User: Which surface of the DUF6527 family protein from Alphaproteobacteria does this antibody Fv cover?

Target: MRYQLTEIERFPAQIEPGVLYYSQEFKMCAHRCACGCGDVIQLPVDNQNYRITVGAKGVTLRPSIGNWNVCDAHYYITDGGVEWMPTWSAEQVAAGRAAEDARRDNYYARKATWSKRIKLWLVSLLSWFRRG

Starting Fv: VH: QVQLQQSAAELARPGASVKMSCKASGYTFTRHVMHWIKQRPGQGLEWIGYINPNSGITEYNQKFRDKTTLTADKSSSTAYMQLSSLTSEDSAVYYCARNGVNSRSFAYWGQGTLVTVSA VL: QAVVTQESALTTSPGETVTLTCRSSTGAVSALLQANWVQEKPDHLFTGLIGGTSNRLPGVPARFSGSLIGDKAALTITGAQTEDEAIYFCALVFFNIYVFGGGTKLTVL

This is the structural model for those sequences.
Amino acid sequence: MRYQLTEIERFPAQIEPGVLYYSQEFKMCAHRCACGCGDVIQLPVDNQNYRITVGAKGVTLRPSIGNWNVCDAHYYITDGGVEWMPTWSAEQVAAGRAAEDARRDNYYARKATWSKRIKLWLVSLLSWFRRG
Amino acid sequence: QVQLQQSAAELARPGASVKMSCKASGYTFTRHVMHWIKQRPGQGLEWIGYINPNSGITEYNQKFRDKTTLTADKSSSTAYMQLSSLTSEDSAVYYCARNGVNSRSFAYWGQGTLVTVSA
Amino acid sequence: QAVVTQESALTTSPGETVTLTCRSSTGAVSALLQANWVQEKPDHLFTGLIGGTSNRLPGVPARFSGSLIGDKAALTITGAQTEDEAIYFCALVFFNIYVFGGGTKLTVL
């Protein structure tokens, strides 16, 4: 799987696979887990957390992403590609893909939109992570 | 099917520590996180944290970070929570709960472990 | 720190449709904040109902559904039954942190 960086002002109601969404205003990014489980991963983007860089070959996100909450996916996004950490088995990757395939046929009712109140809350939450 | 069997009630003195267990069966223990949740009498629920039994990675509610230690033993399919420096505020029922498949959720719950802290 | 707010109590009757809501003190609940719903029945019997805002968990009856309504997460029981009398908690997911609401006591008369 590869990721393209898309800078946005508001996160879409549905997060598309293979897209790394970044909001400079909210100082956060979101993407669907690389394993295909369908989980949406939110990451704070600042000097204390995740950093995004863009090179000739694509987007790089540091440090590594660990989806320990859901599927054990552990990877870097480097130059738009996924670099899997050595602890993942092929069976674990296959299980994540099967779960993602099952969920791709689902549509959520989309009407959620970002608002200024949500923006202010997310900034406050980022401050909480820095203090914690 | 999926079952989470928690250890027996604990009676402890202020300043002591307790360690409770959550034995999992009916699924592959290392494929799901284990959450821990606190419920004080007449009060709602507080999320304490989770452990990923495969990696050993934990995440804590900041309120509980200095109070609790989450561990897991793969060979016995058992998750543990240790509470330290007990006070009367720690008197509560503590639950373990497993997430649903590929979701951030609380699908299956243990029966709870009552902790009573009294002088 | 964010506070998650629910109705303290609601009353319905068998066969009626009832909707419980869940909101964040700091703003609207969006698709990114994924809502969870949990049922507590008498004798401290907890059961997960909904994850990911709208995904029904295993073994949960079809009358339970989750959604976003306006700026809130919602749990709808379509055709409430007497055994649905319980306390219902929501939890919102903030990055990797979970915050429970105060719970809603549902009475079915």

Reply: The heavy chain covers target loop residues Trp68 and Asn69, with Asp39 and Asp72 nearby. The light chain covers Phe11, Ile15, Met28 and the stretch from Gln42 to Pro44. All structures and binding effects here are computed and have not been tested experimentally.

Numbering is sequential along each chain. Antibody residues are marked heavy or light; unmarked residues are the target's.

User: I'm thinking about light Ala28→Met + light Val29→Glu. Worth it?

Reply: Probably, yes; a gain in binding is predicted. Neither CDR-L1 position has a steady contact beforehand. Now light Met28 nestles against the target's Phe26 and Met28, while light Glu29 rests on Phe11 and forms a salt bridge with Arg10. Both suit their neighbors chemically, though the pose also shifts. This mutant becomes the incumbent, the base for further edits.

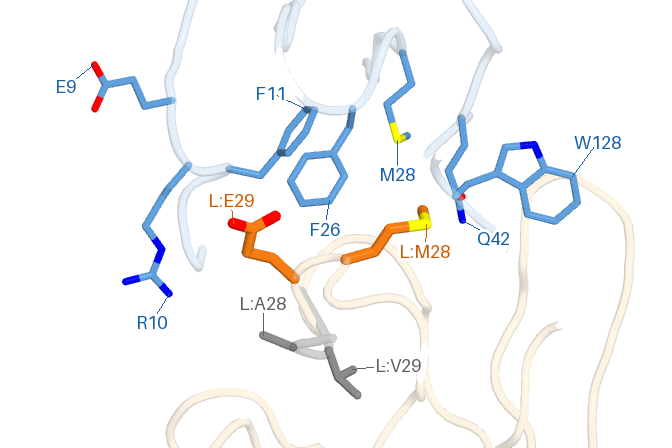
Light Ala28→Met + light Val29→Glu near target Arg10, Phe11 and Phe26, with old side chains gray (overlaid on the new pose), new ones orange and target residues blue. Dashes in these pictures mark polar contacts in a single prediction; the description keeps to bonds found in a majority of the models.

User: Does heavy Asn102→Arg + light Leu32→Ile + light Thr53→Arg hurt binding?

Reply: No, predicted binding is essentially unchanged, so the incumbent stays. Heavy Arg102 keeps the Cys37 contact, light Ile32 trades packing on Gln42 for Ile15, and light Arg53 gains a hydrogen bond to the Ala13 backbone. Like charges drawing together elsewhere may cancel any benefit.

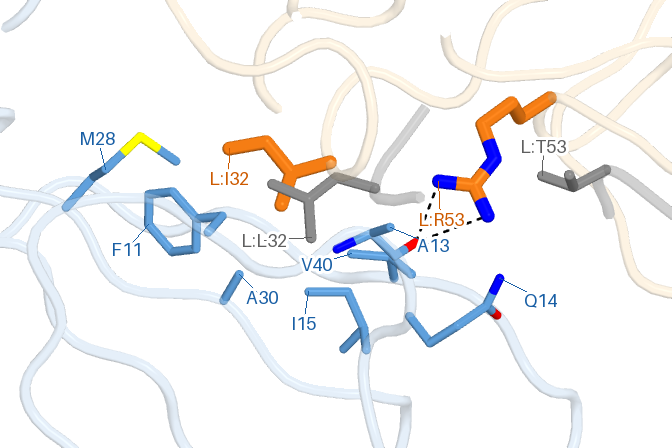
Light Leu32→Ile + light Thr53→Arg with target Phe11, Ala13 and Ile15.

User: Light Leu32→Trp + light Phe94→Met: good idea or bad?

Reply: Bad; modeled binding drops. Light position 94 only grazes the target either way. Light Trp32 touches more than leucine does, adding Ile8, Tyr21 and Ala30 among others, but the pose moves. The ring may be too bulky for this hydrophobic patch.

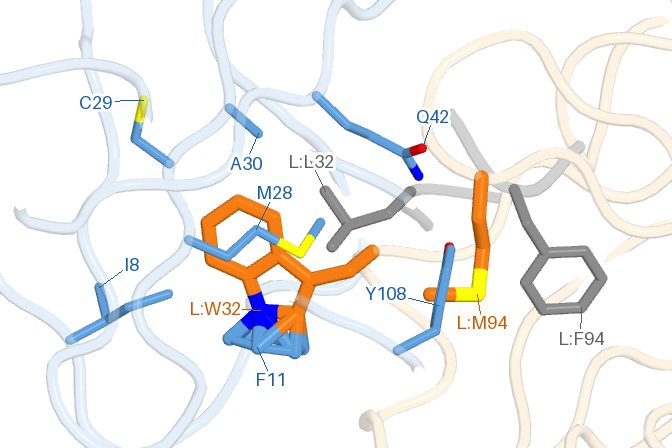
Light Leu32→Trp + light Phe94→Met with target Ile8, Phe11 and Gln42.

User: I need something at least as good as the incumbent. Does heavy Gly56→Val + light Glu29→Trp + light Phe95→Leu clear that bar?

Reply: No, it is predicted to fall short. Light Trp29 finds Phe26 but gives up the Arg10 salt bridge, and light Leu95 in CDR-L3 loses the ring's contacts with Pro44 and Trp128. Either loss could matter. Heavy position 56 remains peripheral.

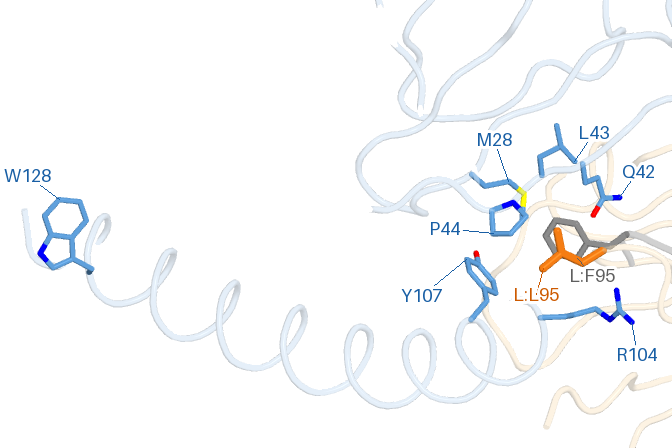
Light Phe95→Leu with target Met28, Leu43 and Pro44.

User: Is heavy Ile57→Asp + heavy Arg104→Tyr + light Val93→His worth trying?

Reply: Probably not; predicted binding falls sharply. No reliable pose emerges, so only the old contacts offer clues. Heavy Ile57 lies against Trp68 and Val93, an awkward place for a charge. Heavy Arg104 pairs with Asp39, and the backbone of light Val93 bonds to Gln42.

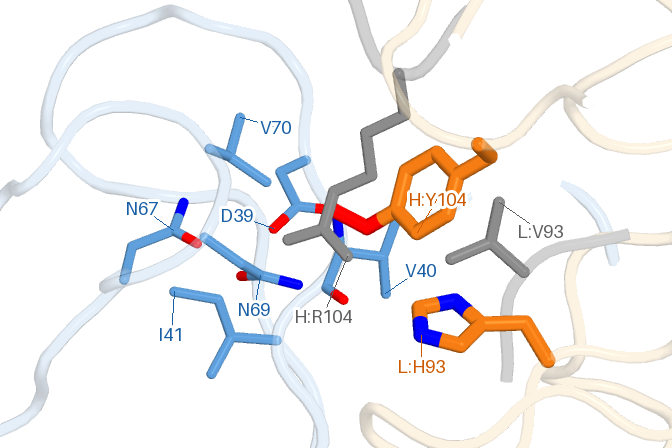
Heavy Arg104→Tyr + light Val93→His with target Asp39 and Asn69.

User: Does heavy Asn52→Asp + heavy Arg104→Lys weaken binding?

Reply: Yes, in the prediction it does. Heavy Lys104 preserves the Asp39 salt bridge, so suspicion falls on CDR-H2. There heavy Asn52 hydrogen-bonds to Asp72 and the Trp68 backbone, whereas aspartate loses both bonds and sets one negative charge beside another.

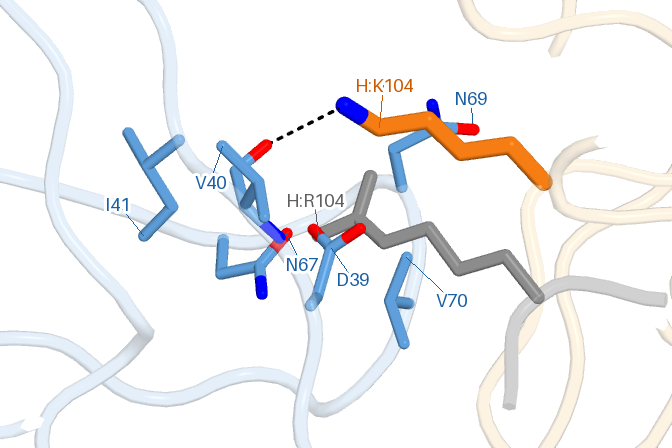
Heavy Arg104→Lys with target Asp39, Val40 and Asn69.

User: Good or bad idea: heavy Tyr50→Phe + heavy Arg104→Tyr?

Reply: Bad; computed affinity plunges, and the pose is uncertain. Phenylalanine lacks the hydroxyl that heavy Tyr50 offers Asn69, and tyrosine cannot form a salt bridge with Asp39. Both mutants with heavy Tyr104 lose a dependable pose, suggesting that charge matters, although neither isolates it.

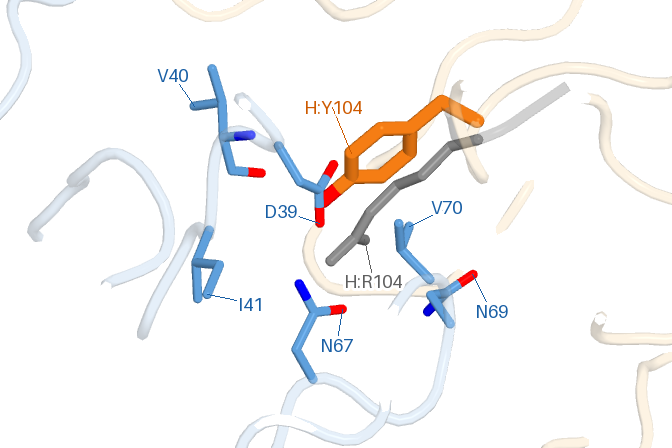
Heavy Arg104→Tyr, overlaid on the earlier pose, with target Asp39 and Asn69.

User: Does heavy Asn52→Tyr + heavy Ser55→Thr at least match the incumbent?

Reply: No, its predicted binding is weaker. Heavy Tyr52 still bonds to Asp72 but leans on Trp68 instead of bonding to its backbone, and heavy Thr55 loses serine's faint contacts. The antibody sits differently, perhaps to accommodate the ring.

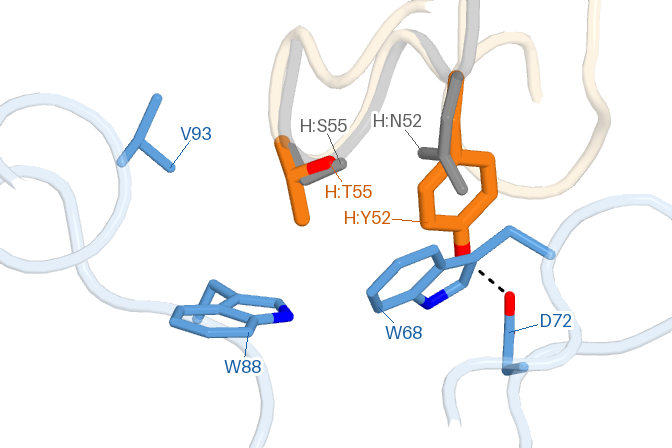
Heavy Asn52→Tyr + heavy Ser55→Thr with target Trp68 and Asp72, the old binder overlaid on the new pose.

User: Would heavy Ile57→Val + light Met28→Ala + light Ala31→Val be worthwhile?

Reply: Not for binding; little change is expected, and the incumbent stays. Heavy Val57 retains Trp68 and Val93 and adds Arg97, while both light positions lose their contacts. Light Met28 thus looks dispensable, hinting that light Glu29 matters more to the earlier gain.

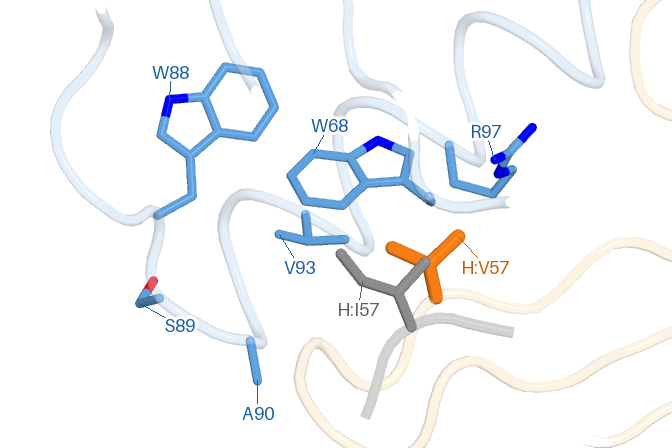
Heavy Ile57→Val with target Trp68, Val93 and Arg97.

User: Does light Gln34→Tyr + light Phe95→Met harm binding?

Reply: Yes, severely, according to the model. Light Gln34 hydrogen-bonds to Asp39 and the Val40 backbone, whereas tyrosine just brushes Asp39. Light Met95 loses Leu43 and the backbone bond to Gln42. The pose shifts and the Arg10 salt bridge goes too, so the damage probably spreads beyond the edited sites.

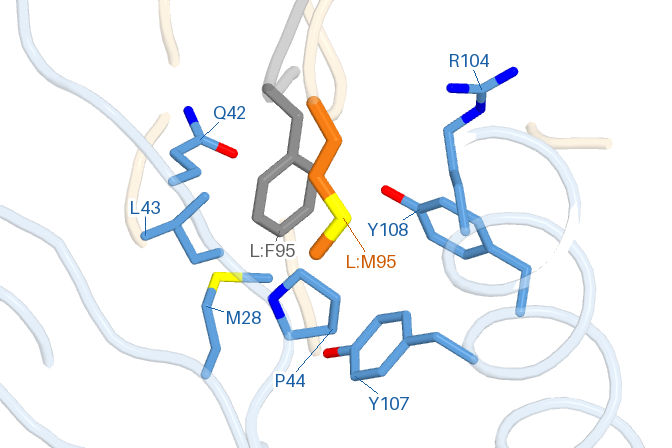
Light Phe95→Met with target Gln42, Leu43 and Pro44.

User: Is heavy Arg31→His + light Tyr98→Ile a good idea?

Reply: No; predicted binding drops steeply. Heavy Arg31 has only a glancing contact with Val70 to lose. The likelier cause is light Ile98, which cannot replace tyrosine's hydrogen bond to Asn69. Light Asn96 loses its bond to that residue as well.

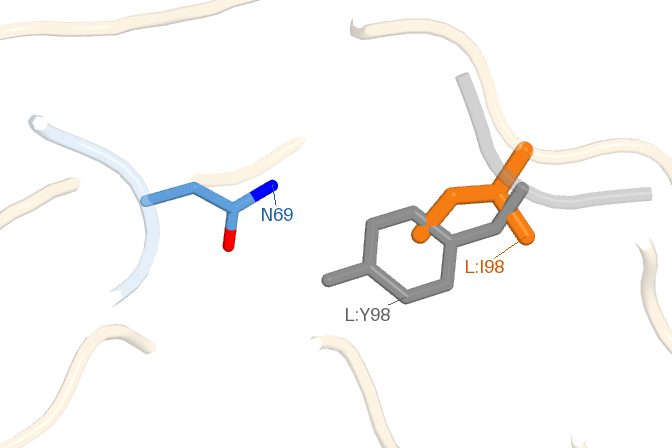
Light Tyr98→Ile with target Asn69.

User: Does heavy Tyr50→Ile + heavy Gly56→Ser meet the incumbent's standard?

Reply: No, it is expected to bind less well. Heavy position 56 skims Ala90 either way. Heavy Ile50 still touches Asn69 but loses the hydrogen bond and the Trp68 contact, suggesting that hydrophobic bulk alone is insufficient here.

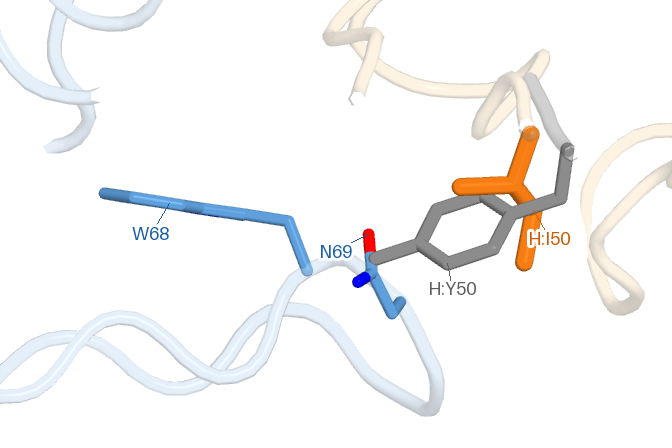
Heavy Tyr50→Ile with target Trp68 and Asn69.

User: What about heavy Val33→Ile + light Leu32→Ile? Worth it?

Reply: Probably, yes; predicted binding improves, making this the incumbent. Heavy Ile33 in CDR-H1 stays against Asn69, and in the shifted pose heavy Asn99 bonds to that residue's backbone. Light Ile32 adds Ile15, Ala30 and Val40 to leucine's contacts. Its branched shape seems to fit, but it also appears in an earlier neutral mutant, so it cannot take sole credit.

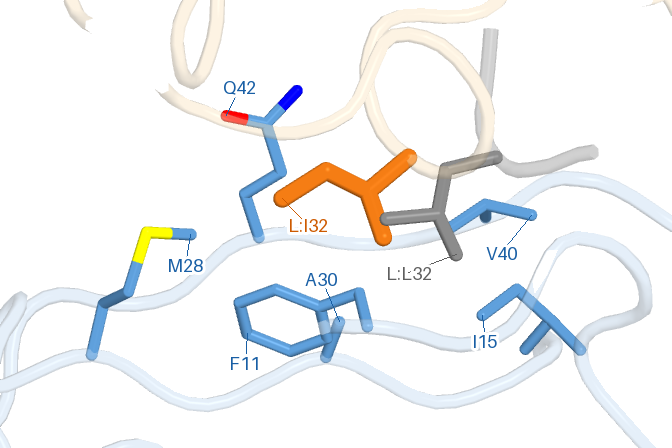
Light Leu32→Ile with target Ile15, Ala30 and Val40.

User: Does heavy Ser55→Ala + heavy Asn102→Arg + light Gln34→Asn hurt?

Reply: No, it is predicted to help, and all three edits carry forward. Heavy Ala55 settles against Trp68 and Val93, where serine has no steady contact. Heavy Arg102 in CDR-H3 keeps Cys37 and reaches the Gly36 backbone. The shorter light Asn34 lets go of Asp39 but keeps the Val40 backbone bond. The new heavy-chain contacts may outweigh that loss.

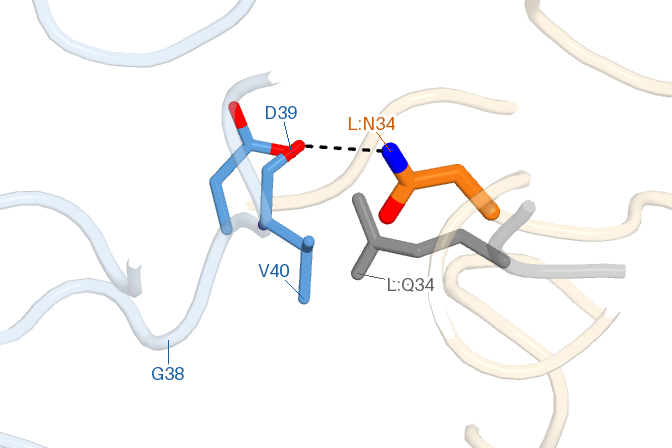
Light Gln34→Asn with target Asp39 and Val40.

User: Heavy Asn52→Ile + light Glu29→Tyr + light Asn96→Gln: good or bad for binding?

Reply: Bad; a large drop is predicted. Heavy Ile52 forfeits the bonds to Trp68 and Asp72, and light Tyr29 touches Arg10 without a salt bridge. Light Gln96 keeps the Asn69 bond, so the other two edits look more responsible.

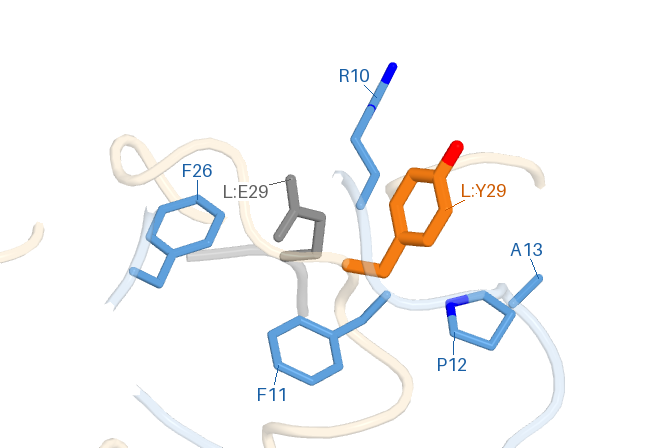
Light Glu29→Tyr with target Arg10 and Phe11.

User: Is heavy Asn99→Ser + heavy Arg102→Leu + light Asn96→Trp at least as good as the incumbent?

Reply: No, it falls far short in the prediction. Heavy Ser99 loses the Asn69 backbone bond, heavy Leu102 keeps Cys37 but cannot bond to Gly36, and light Trp96 leaves Asn69 for Glu100. Loosening the hold on Asn69 from both chains plausibly contributes.

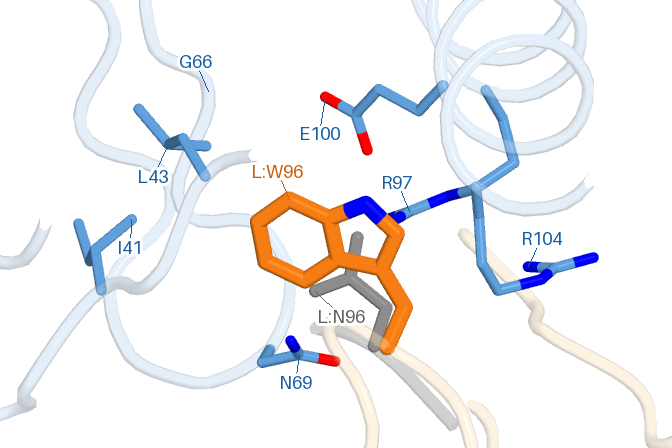
Light Asn96→Trp with target Asn69 and Glu100.

User: Is light Thr26→Gln + light Ile32→Thr + light Phe95→Tyr worth making?

Reply: Probably not; binding is predicted to fall. Light position 26 has little contact to lose, but the smaller, polar light Thr32 leaves its hydrophobic patch entirely. Light Tyr95 keeps Leu43 and Pro44 while losing Met28 and Gln42. Both changes probably loosen the light chain's fit.

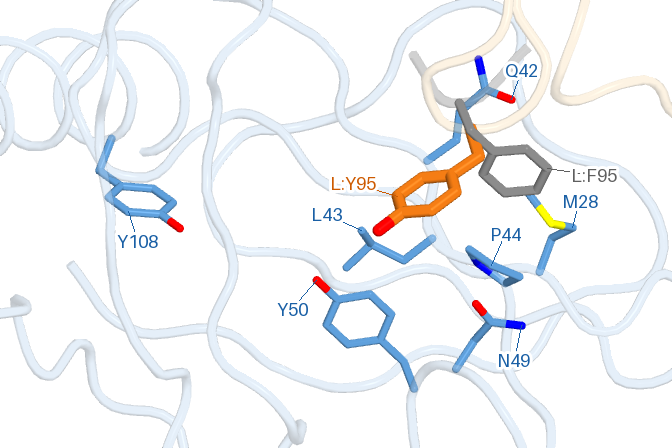
Light Phe95→Tyr with target Met28, Leu43 and Pro44.

User: Which design comes out best, and what does this target want?

Reply: The incumbent, which has a confidently modeled interface and far better predicted binding than the start. It carries heavy Val33→Ile + heavy Ser55→Ala + heavy Asn102→Arg + light Ala28→Met + light Val29→Glu + light Leu32→Ile + light Gln34→Asn.

Final Fv: VH: QVQLQQSAAELARPGASVKMSCKASGYTFTRHIMHWIKQRPGQGLEWIGYINPNAGITEYNQKFRDKTTLTADKSSSTAYMQLSSLTSEDSAVYYCARNGVRSRSFAYWGQGTLVTVSA VL: QAVVTQESALTTSPGETVTLTCRSSTGMESAILNANWVQEKPDHLFTGLIGGTSNRLPGVPARFSGSLIGDKAALTITGAQTEDEAIYFCALVFFNIYVFGGGTKLTVL

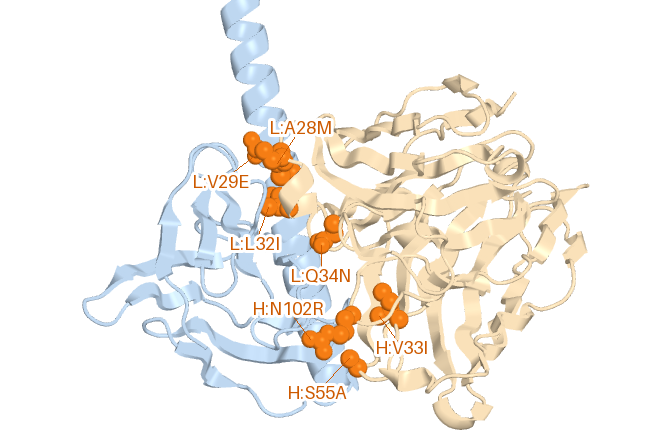
The final complex, with the target pale blue, the binder pale orange and side chains that differ from the start as orange spheres.

Because the edits come in groups, individual preferences are inferences. The predictions favor surrounding Asn69 with hydrogen bonds from heavy Tyr50, heavy Asn99, light Asn96 and light Tyr98, with heavy Ile33 packed alongside. They favor a neutral amide at heavy 52 for Trp68 and Asp72, a positive charge at heavy 104 for Asp39, and a negative one at light 29 for Arg10.

On the nonpolar patches, they favor isoleucine at light 32, phenylalanine at light 95, and modest hydrophobic side chains at heavy 55 and 57 against Trp68. Light Asn34 and heavy Arg102 supply bonds to the target's backbone.

They disfavor an acid facing Asp72, a bulky or polar residue at light 32, and trading these hydrogen bonds or salt bridges for rings or purely hydrophobic side chains.